Scientist: The target is arsenate reductase ArsC from Candidatus Pelagibacteraceae: MKKVLFLCTGNSARSIISECLLNQIGVGKFRAHSAGSKPTGKVNPFTIKVLKKNNIDYKNVSSKSWNTFSNIKFHTVVTVCNNAVNETCPIYPGSPNKLHWDLEDPAAFNGNDEEKLNEFQRIFDQIHELIKKEFLNT

The starting binder is a nanobody, numbered sequentially rather than by an antibody scheme: QVQLQESGGGLVQAGGSLRLSCAASGTISSKYSGGWYRQAPGKEREFVATILYDGNPMYADSVKGRFTISRDNAKNTVYLQMNSLKPEDTAVYYCAVEYLRRRVKQYWGQGTQVTVSS

Predicted structure:
Amino acid sequence: MKKVLFLCTGNSARSIISECLLNQIGVGKFRAHSAGSKPTGKVNPFTIKVLKKNNIDYKNVSSKSWNTFSNIKFHTVVTVCNNAVNETCPIYPGSPNKLHWDLEDPAAFNGNDEEKLNEFQRIFDQIHELIKKEFLNT
Amino acid sequence: QVQLQESGGGLVQAGGSLRLSCAASGTISSKYSGGWYRQAPGKEREFVATILYDGNPMYADSVKGRFTISRDNAKNTVYLQMNSLKPEDTAVYYCAVEYLRRRVKQYWGQGTQVTVSS
């Protein structure tokens, strides 16, 4: 199986959603992991809510440092960051195939719980389409 | 086009120290990551250390606690301080600079030899 790393700043939302989605809909072809350059240390509660809402397995997810993977070779590393907000986009060393997904951080959205869940669903749907395009040829 | 100038390699006794420098010049348009890789004879090139533009570093397990990567953004220069050197650290050390535009762009230096004698 091809190893894939999803790398963002906090490792609490975008990269966790991506990891869980690829592990489920890419099962048998890909093994996904996620990390952050400045991990928050806690998966965002709305990340879990949106994954559960969409019947995506979220076992064993955590917010963790990209240093966790310093000796692992990945087939593909996807940096997830938003170009529009001057985010320092982490670039993982050594991988032969490096991609960038320009995605807003739903954890930064201000709203009530329903509005937050809707925003997490919007980002989930964008990630789902990106995974189909980049990994599943659909 | 980005040009990388490496310096600071050489011969050192085990337990000694060296400081590598990598100065980046040319058209570098964004916040870049800088890093070091090494290749010993007959082996594949391996990751040593990298540092993001904001100073956030990452190290290979084999060098943690002995090597320190740093950067001077005003000089577009990345440094690798190598302490407690071992014969196993003997390799050609390559600087790499990476930055994101539409895709990740990567540039390599020509390499500098580090030799650690026992």

How does it sit?

Colleague: It lies across the target loop running from Glu87 to Gly94. The binder's framework meets Pro93 and Gly94, its CDR2 reaches helical Trp66 and the loop at Ser37 and Lys38, and its CDR3 covers Ile91 and the strand bearing Lys98 and His100. All structures and binding effects here are computed estimates that await experimental confirmation. Each mutant is compared with the reference, the best design so far.

Scientist: Is the mutant with alanine in place of CDR1's Ser33 stronger or weaker?

Colleague: Much weaker, by prediction. Ser33 only grazes target Ile91, and the mutant has no reliable pose. So faint a contact doesn't explain the loss.

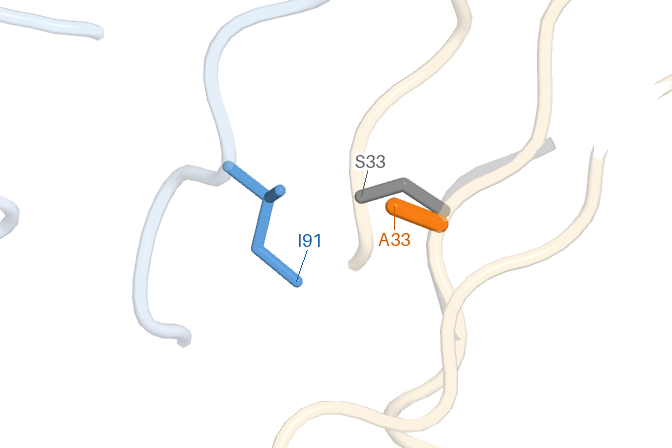
Alanine in place of Ser33 near target Ile91, overlaid on the reference pose, with the old side chain gray, the new orange and target residues blue. These views use one predicted model apiece and draw its polar contacts as dashes; the text goes by what most predictions agree on, which may be fewer bonds.

Scientist: What does aspartate in place of Asn56, in CDR2, do to affinity?

Colleague: It sharply reduces predicted affinity. Asn56 hydrogen-bonds to the backbone of target Ser37, while the mutant finds no settled pose. A second negative charge near the binder's Asp54 may be unwelcome.

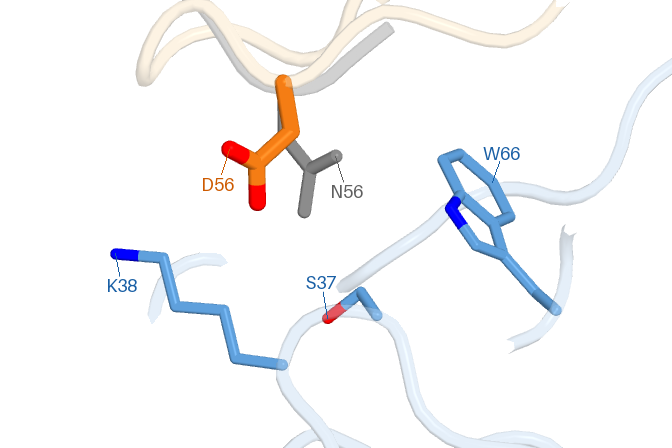
Aspartate in place of Asn56, overlaid on the reference pose, with target Ser37, Lys38 and Trp66.

Scientist: Does glycine in place of Ser33 enhance binding?

Colleague: No, modelled binding falls steeply. The light touch on target Ile91 gives way to an uncertain pose. Glycine might loosen CDR1, but that wouldn't account for alanine.

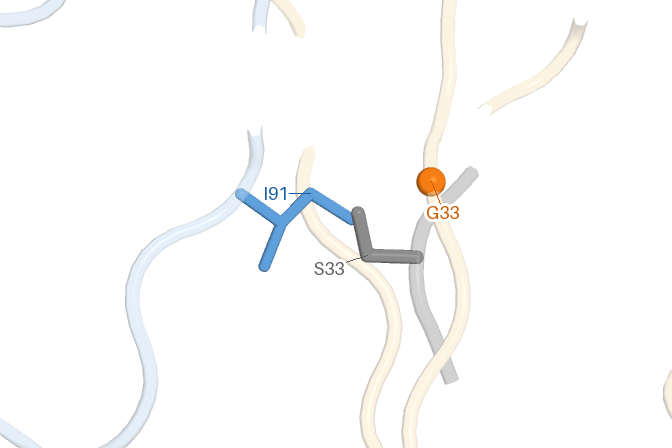
Glycine in place of Ser33, beside target Ile91.

Scientist: In CDR3, is phenylalanine in place of Glu98, with isoleucine in place of Val104, harmful or helpful?

Colleague: Very harmful, the predictions say, with no dependable pose. Both original residues rest against target Ile91 and Lys98, and Glu98 forms a salt bridge with that lysine. Phenylalanine cannot pair with the charge, a plausible cause, though the replacements aren't separated.

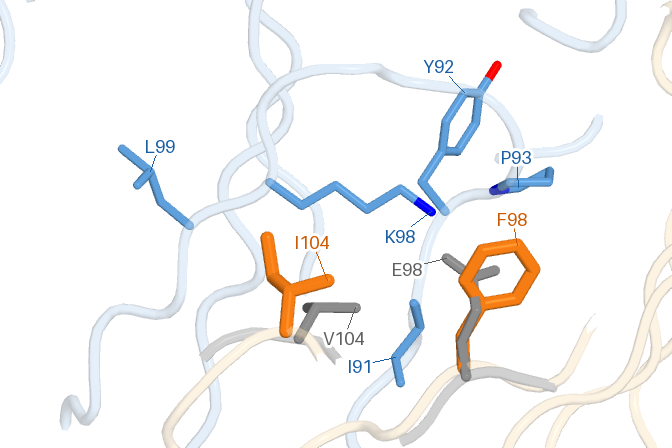
Phenylalanine in place of Glu98 and isoleucine in place of Val104, overlaid on the reference pose, with target Ile91 and Lys98.

Scientist: Before I order asparagine in place of CDR2's Leu52, does it hurt binding?

Colleague: Yes, binding is expected to suffer badly. Leu52 nestles against target Trp66 and Pro90, and the mutant has no convincing placement. A polar amide is probably a poor partner for those nonpolar rings.

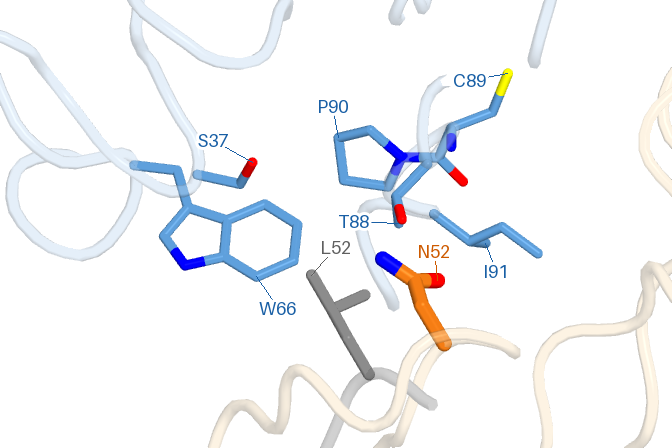
Asparagine in place of Leu52, with target Trp66 and Pro90.

Scientist: Is tyrosine in place of Pro57, also in CDR2, likely to make the binder stickier?

Colleague: No, predicted binding is about unchanged, so the reference stays. Proline skims target Trp66 and Asn67. Tyrosine makes a backbone hydrogen bond to Asn67, but that brings no evident gain.

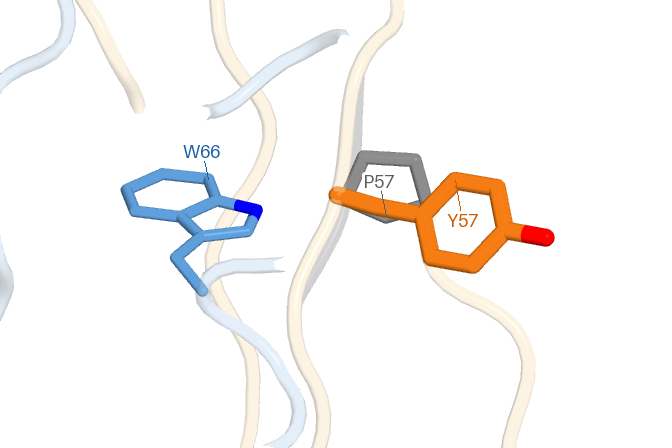
Tyrosine in place of Pro57, beside target Trp66.

Scientist: Stronger or weaker with leucine in place of Pro57 and threonine in place of Val104?

Colleague: Far weaker in the model, with no trustworthy pose. Threonine puts a hydroxyl where valine meets target Ile91 and Lys98, which could spoil nonpolar packing. Leucine, replacing a residue that scarcely contacts the target, may also contribute.

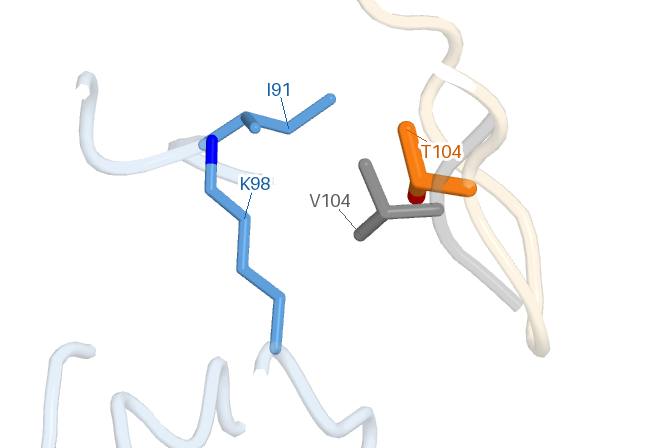
Threonine in place of Val104, overlaid on the reference pose, with target Ile91 and Lys98.

Scientist: What does serine in place of Pro57 do to affinity?

Colleague: It raises predicted affinity, and this mutant becomes the reference. Serine brushes target Trp66 and Asn67 just as proline does, so local contacts don't explain it. Elsewhere, the binder's Leu100 gains packing against target Ile91, perhaps through a small shift in seating.

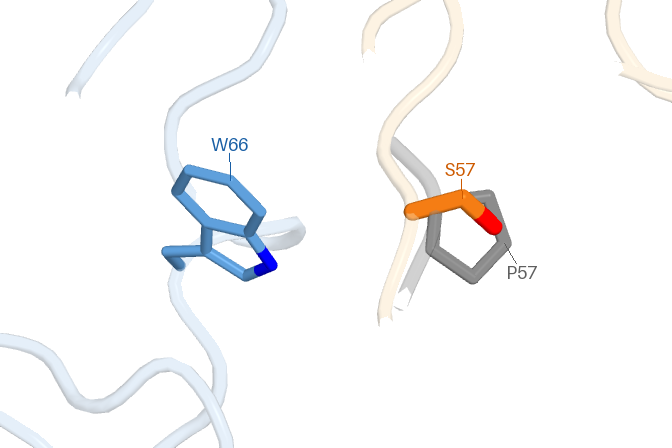
Serine in place of Pro57, beside target Trp66.

Scientist: Does arginine in place of CDR1's Lys31, with tyrosine in place of CDR3's Leu100, enhance binding?

Colleague: No, computed binding drops. Arginine leans on target Asn86, which lysine only grazes in the reference. Tyrosine keeps leucine's packing against target His100 and adds a hydrogen bond to it, but loses Cys89 and Ile91. That nonpolar contact may matter more, though neither replacement is isolated.

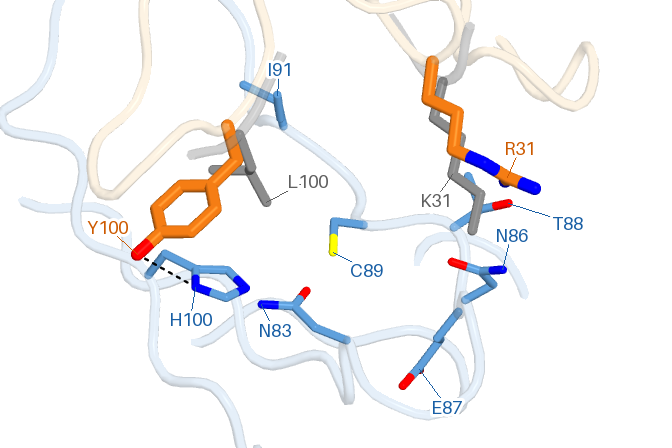
Arginine in place of Lys31 and tyrosine in place of Leu100, with target Asn86, Cys89, Ile91 and His100.

Scientist: Is serine in place of Met58, in CDR2, harmful or helpful?

Colleague: Very harmful, according to the model. Methionine stretches across target Trp66, Asn67, Ser70, Tyr92 and Pro93. Serine is presumably too short and polar to fill that space, and no firm pose emerges.

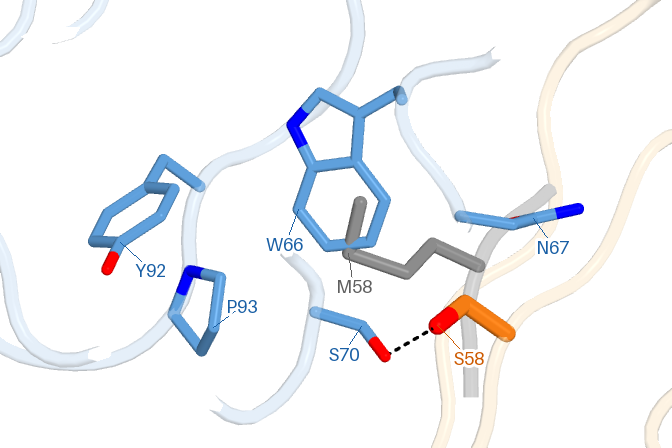
Serine in place of Met58, with target Trp66, Asn67, Ser70, Tyr92 and Pro93.

Scientist: Before I order threonine in place of CDR2's Tyr53, does it hurt?

Colleague: Yes, predicted binding suffers greatly, and the pose becomes uncertain. Tyr53 makes only glancing contact with target Thr88, too little to explain this. Its ring might support the binder's own loops.

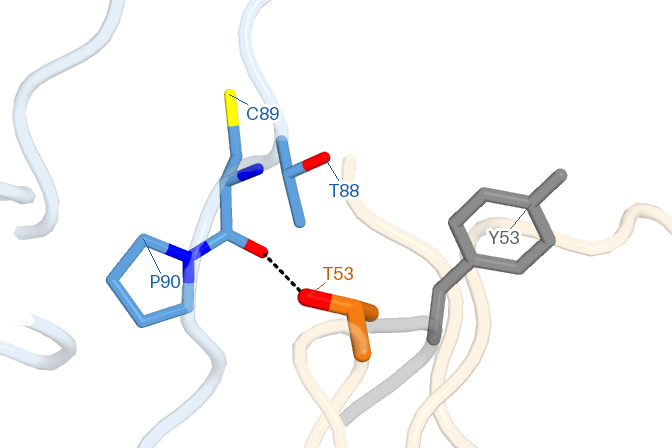
Threonine in place of Tyr53, with target Thr88, Cys89 and Pro90.

Scientist: Is arginine in place of Ser33 likely to make it stickier?

Colleague: No, it is predicted to be far less sticky, with no reliable pose. Serine sits just at the edge of target Ile91, where a long, charged side chain may not fit. Crowding cannot explain the results with smaller residues, though.

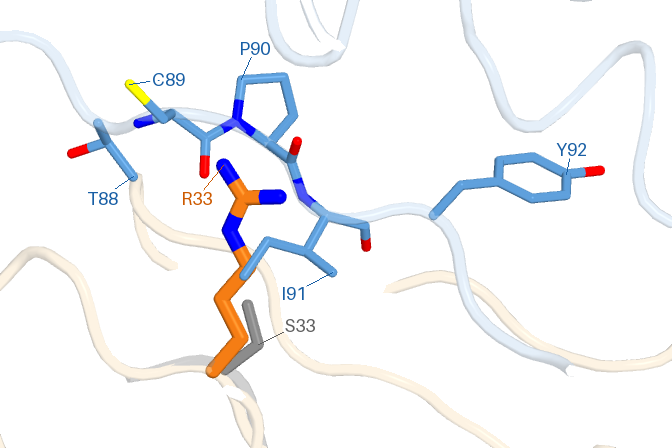
Arginine in place of Ser33, overlaid on the reference pose, with the target loop from Thr88 to Tyr92.

Scientist: Stronger or weaker with phenylalanine in place of Leu52 and alanine in place of Val104?

Colleague: Much weaker, by prediction, and without a settled pose. Phenylalanine could crowd leucine's spot against target Trp66 and Pro90, while alanine could leave a gap where valine meets target Lys98. Either or both may be responsible.

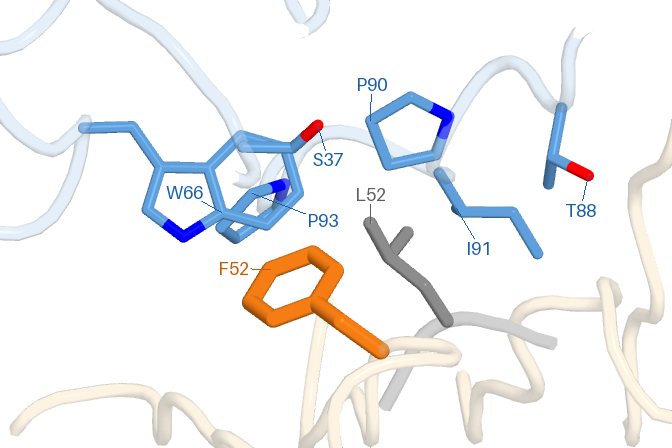
Phenylalanine in place of Leu52, with target Trp66, Thr88 and Pro90.

Scientist: What does isoleucine in place of Leu100 do to affinity?

Colleague: It raises modelled affinity, making this the new reference, with Ser57 retained. Isoleucine keeps leucine's contacts with target Cys89, Ile91 and His100 and also reaches Asn83. Branching nearer the backbone seems to fit this patch better while staying nonpolar.

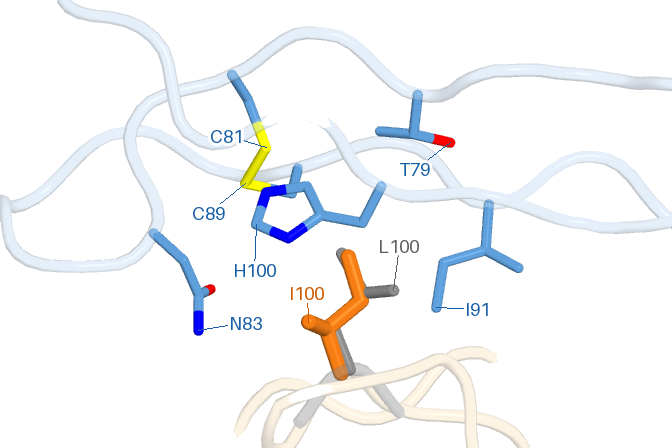
Isoleucine in place of Leu100, with target Asn83, Cys89, Ile91 and His100.

Scientist: Does threonine in place of Asn56, with isoleucine in place of Val104, enhance binding?

Colleague: Yes, predicted binding improves, and both join the reference. Threonine trades asparagine's hydrogen bonds to target Trp66 and the Ser37 backbone for packing against Ser37 and Lys38. Isoleucine touches target Ile91 as well as Lys98, whereas valine by now packs only against Lys98. The binder's Leu52 also gains target Thr88, while its Asp61 stops packing against Asn71. Snugger packing may outweigh the lost bonds, but neither replacement can take sole credit.

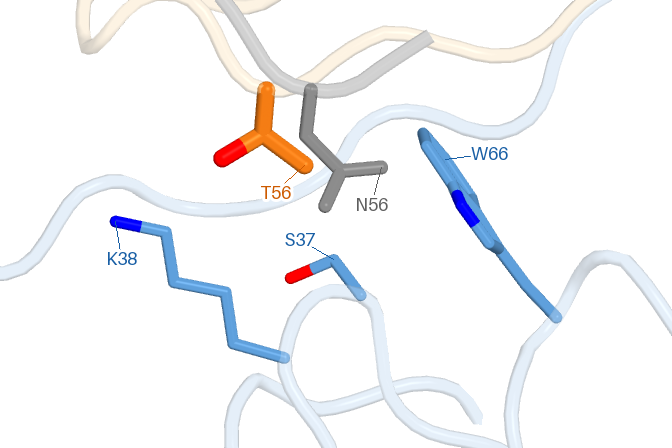
Threonine in place of Asn56, with target Ser37, Lys38 and Trp66.

Scientist: On this reference, is alanine in place of Ser33 harmful or helpful?

Colleague: Neither, the model suggests, so serine stays. Alanine rests against target Ile91, which serine only skims. The same replacement is very damaging in the starting design, so its effect apparently depends on the rest of the binder.

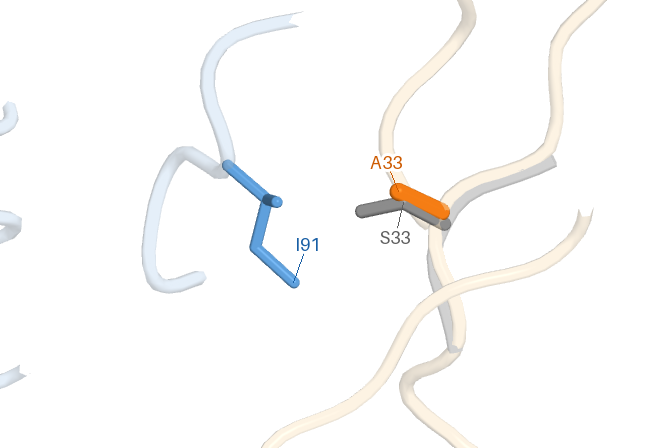
Alanine in place of Ser33, beside target Ile91.

Scientist: Which design is best overall?

Colleague: The one carrying Thr56, Ser57, Ile100 and Ile104, predicted to bind far better than the start, with a confidently modelled interface: QVQLQESGGGLVQAGGSLRLSCAASGTISSKYSGGWYRQAPGKEREFVATILYDGTSMYADSVKGRFTISRDNAKNTVYLQMNSLKPEDTAVYYCAVEYIRRRIKQYWGQGTQVTVSS

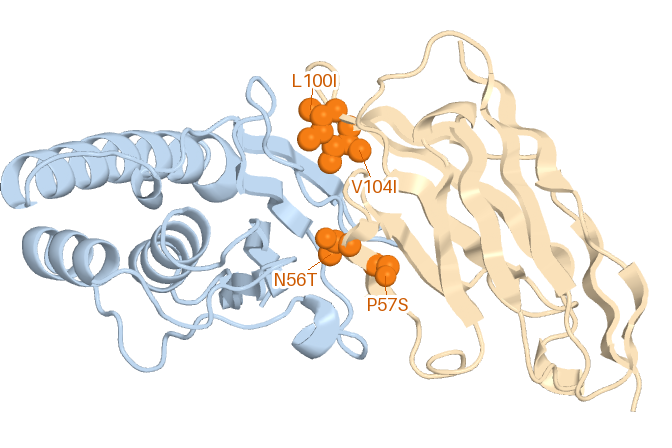
The whole final complex, with the target pale blue, the binder pale orange and side chains that differ from the start as orange spheres.

Scientist: What does this target want from a binder?

Colleague: The predictions favor closely fitted nonpolar side chains around its central loop. That means binder Leu52 against target Trp66 and Pro90, long Met58 spanning Trp66 to Pro93, Ile100 against Cys89 and His100, and Ile104 against Ile91 and Lys98. Binder Asp54 and Glu98 form salt bridges with target Lys38 and Lys98, respectively, and framework Tyr37, Phe47 and Thr50 cover target Pro93 and Gly94, though none of these is varied alone. On the binder, the predictions also favor keeping Tyr53, with neutral threonine at 56 and serine at 33 and 57.

They argue against polar replacements for Leu52 or Met58, aspartate at 56, and glycine or arginine at 33. With less certainty, since these come in paired replacements, they disfavor aromatic rings at 52, 98 and 100, and a smaller or more polar residue at 104. An extra hydrogen bond alone is no guarantee of better predicted binding.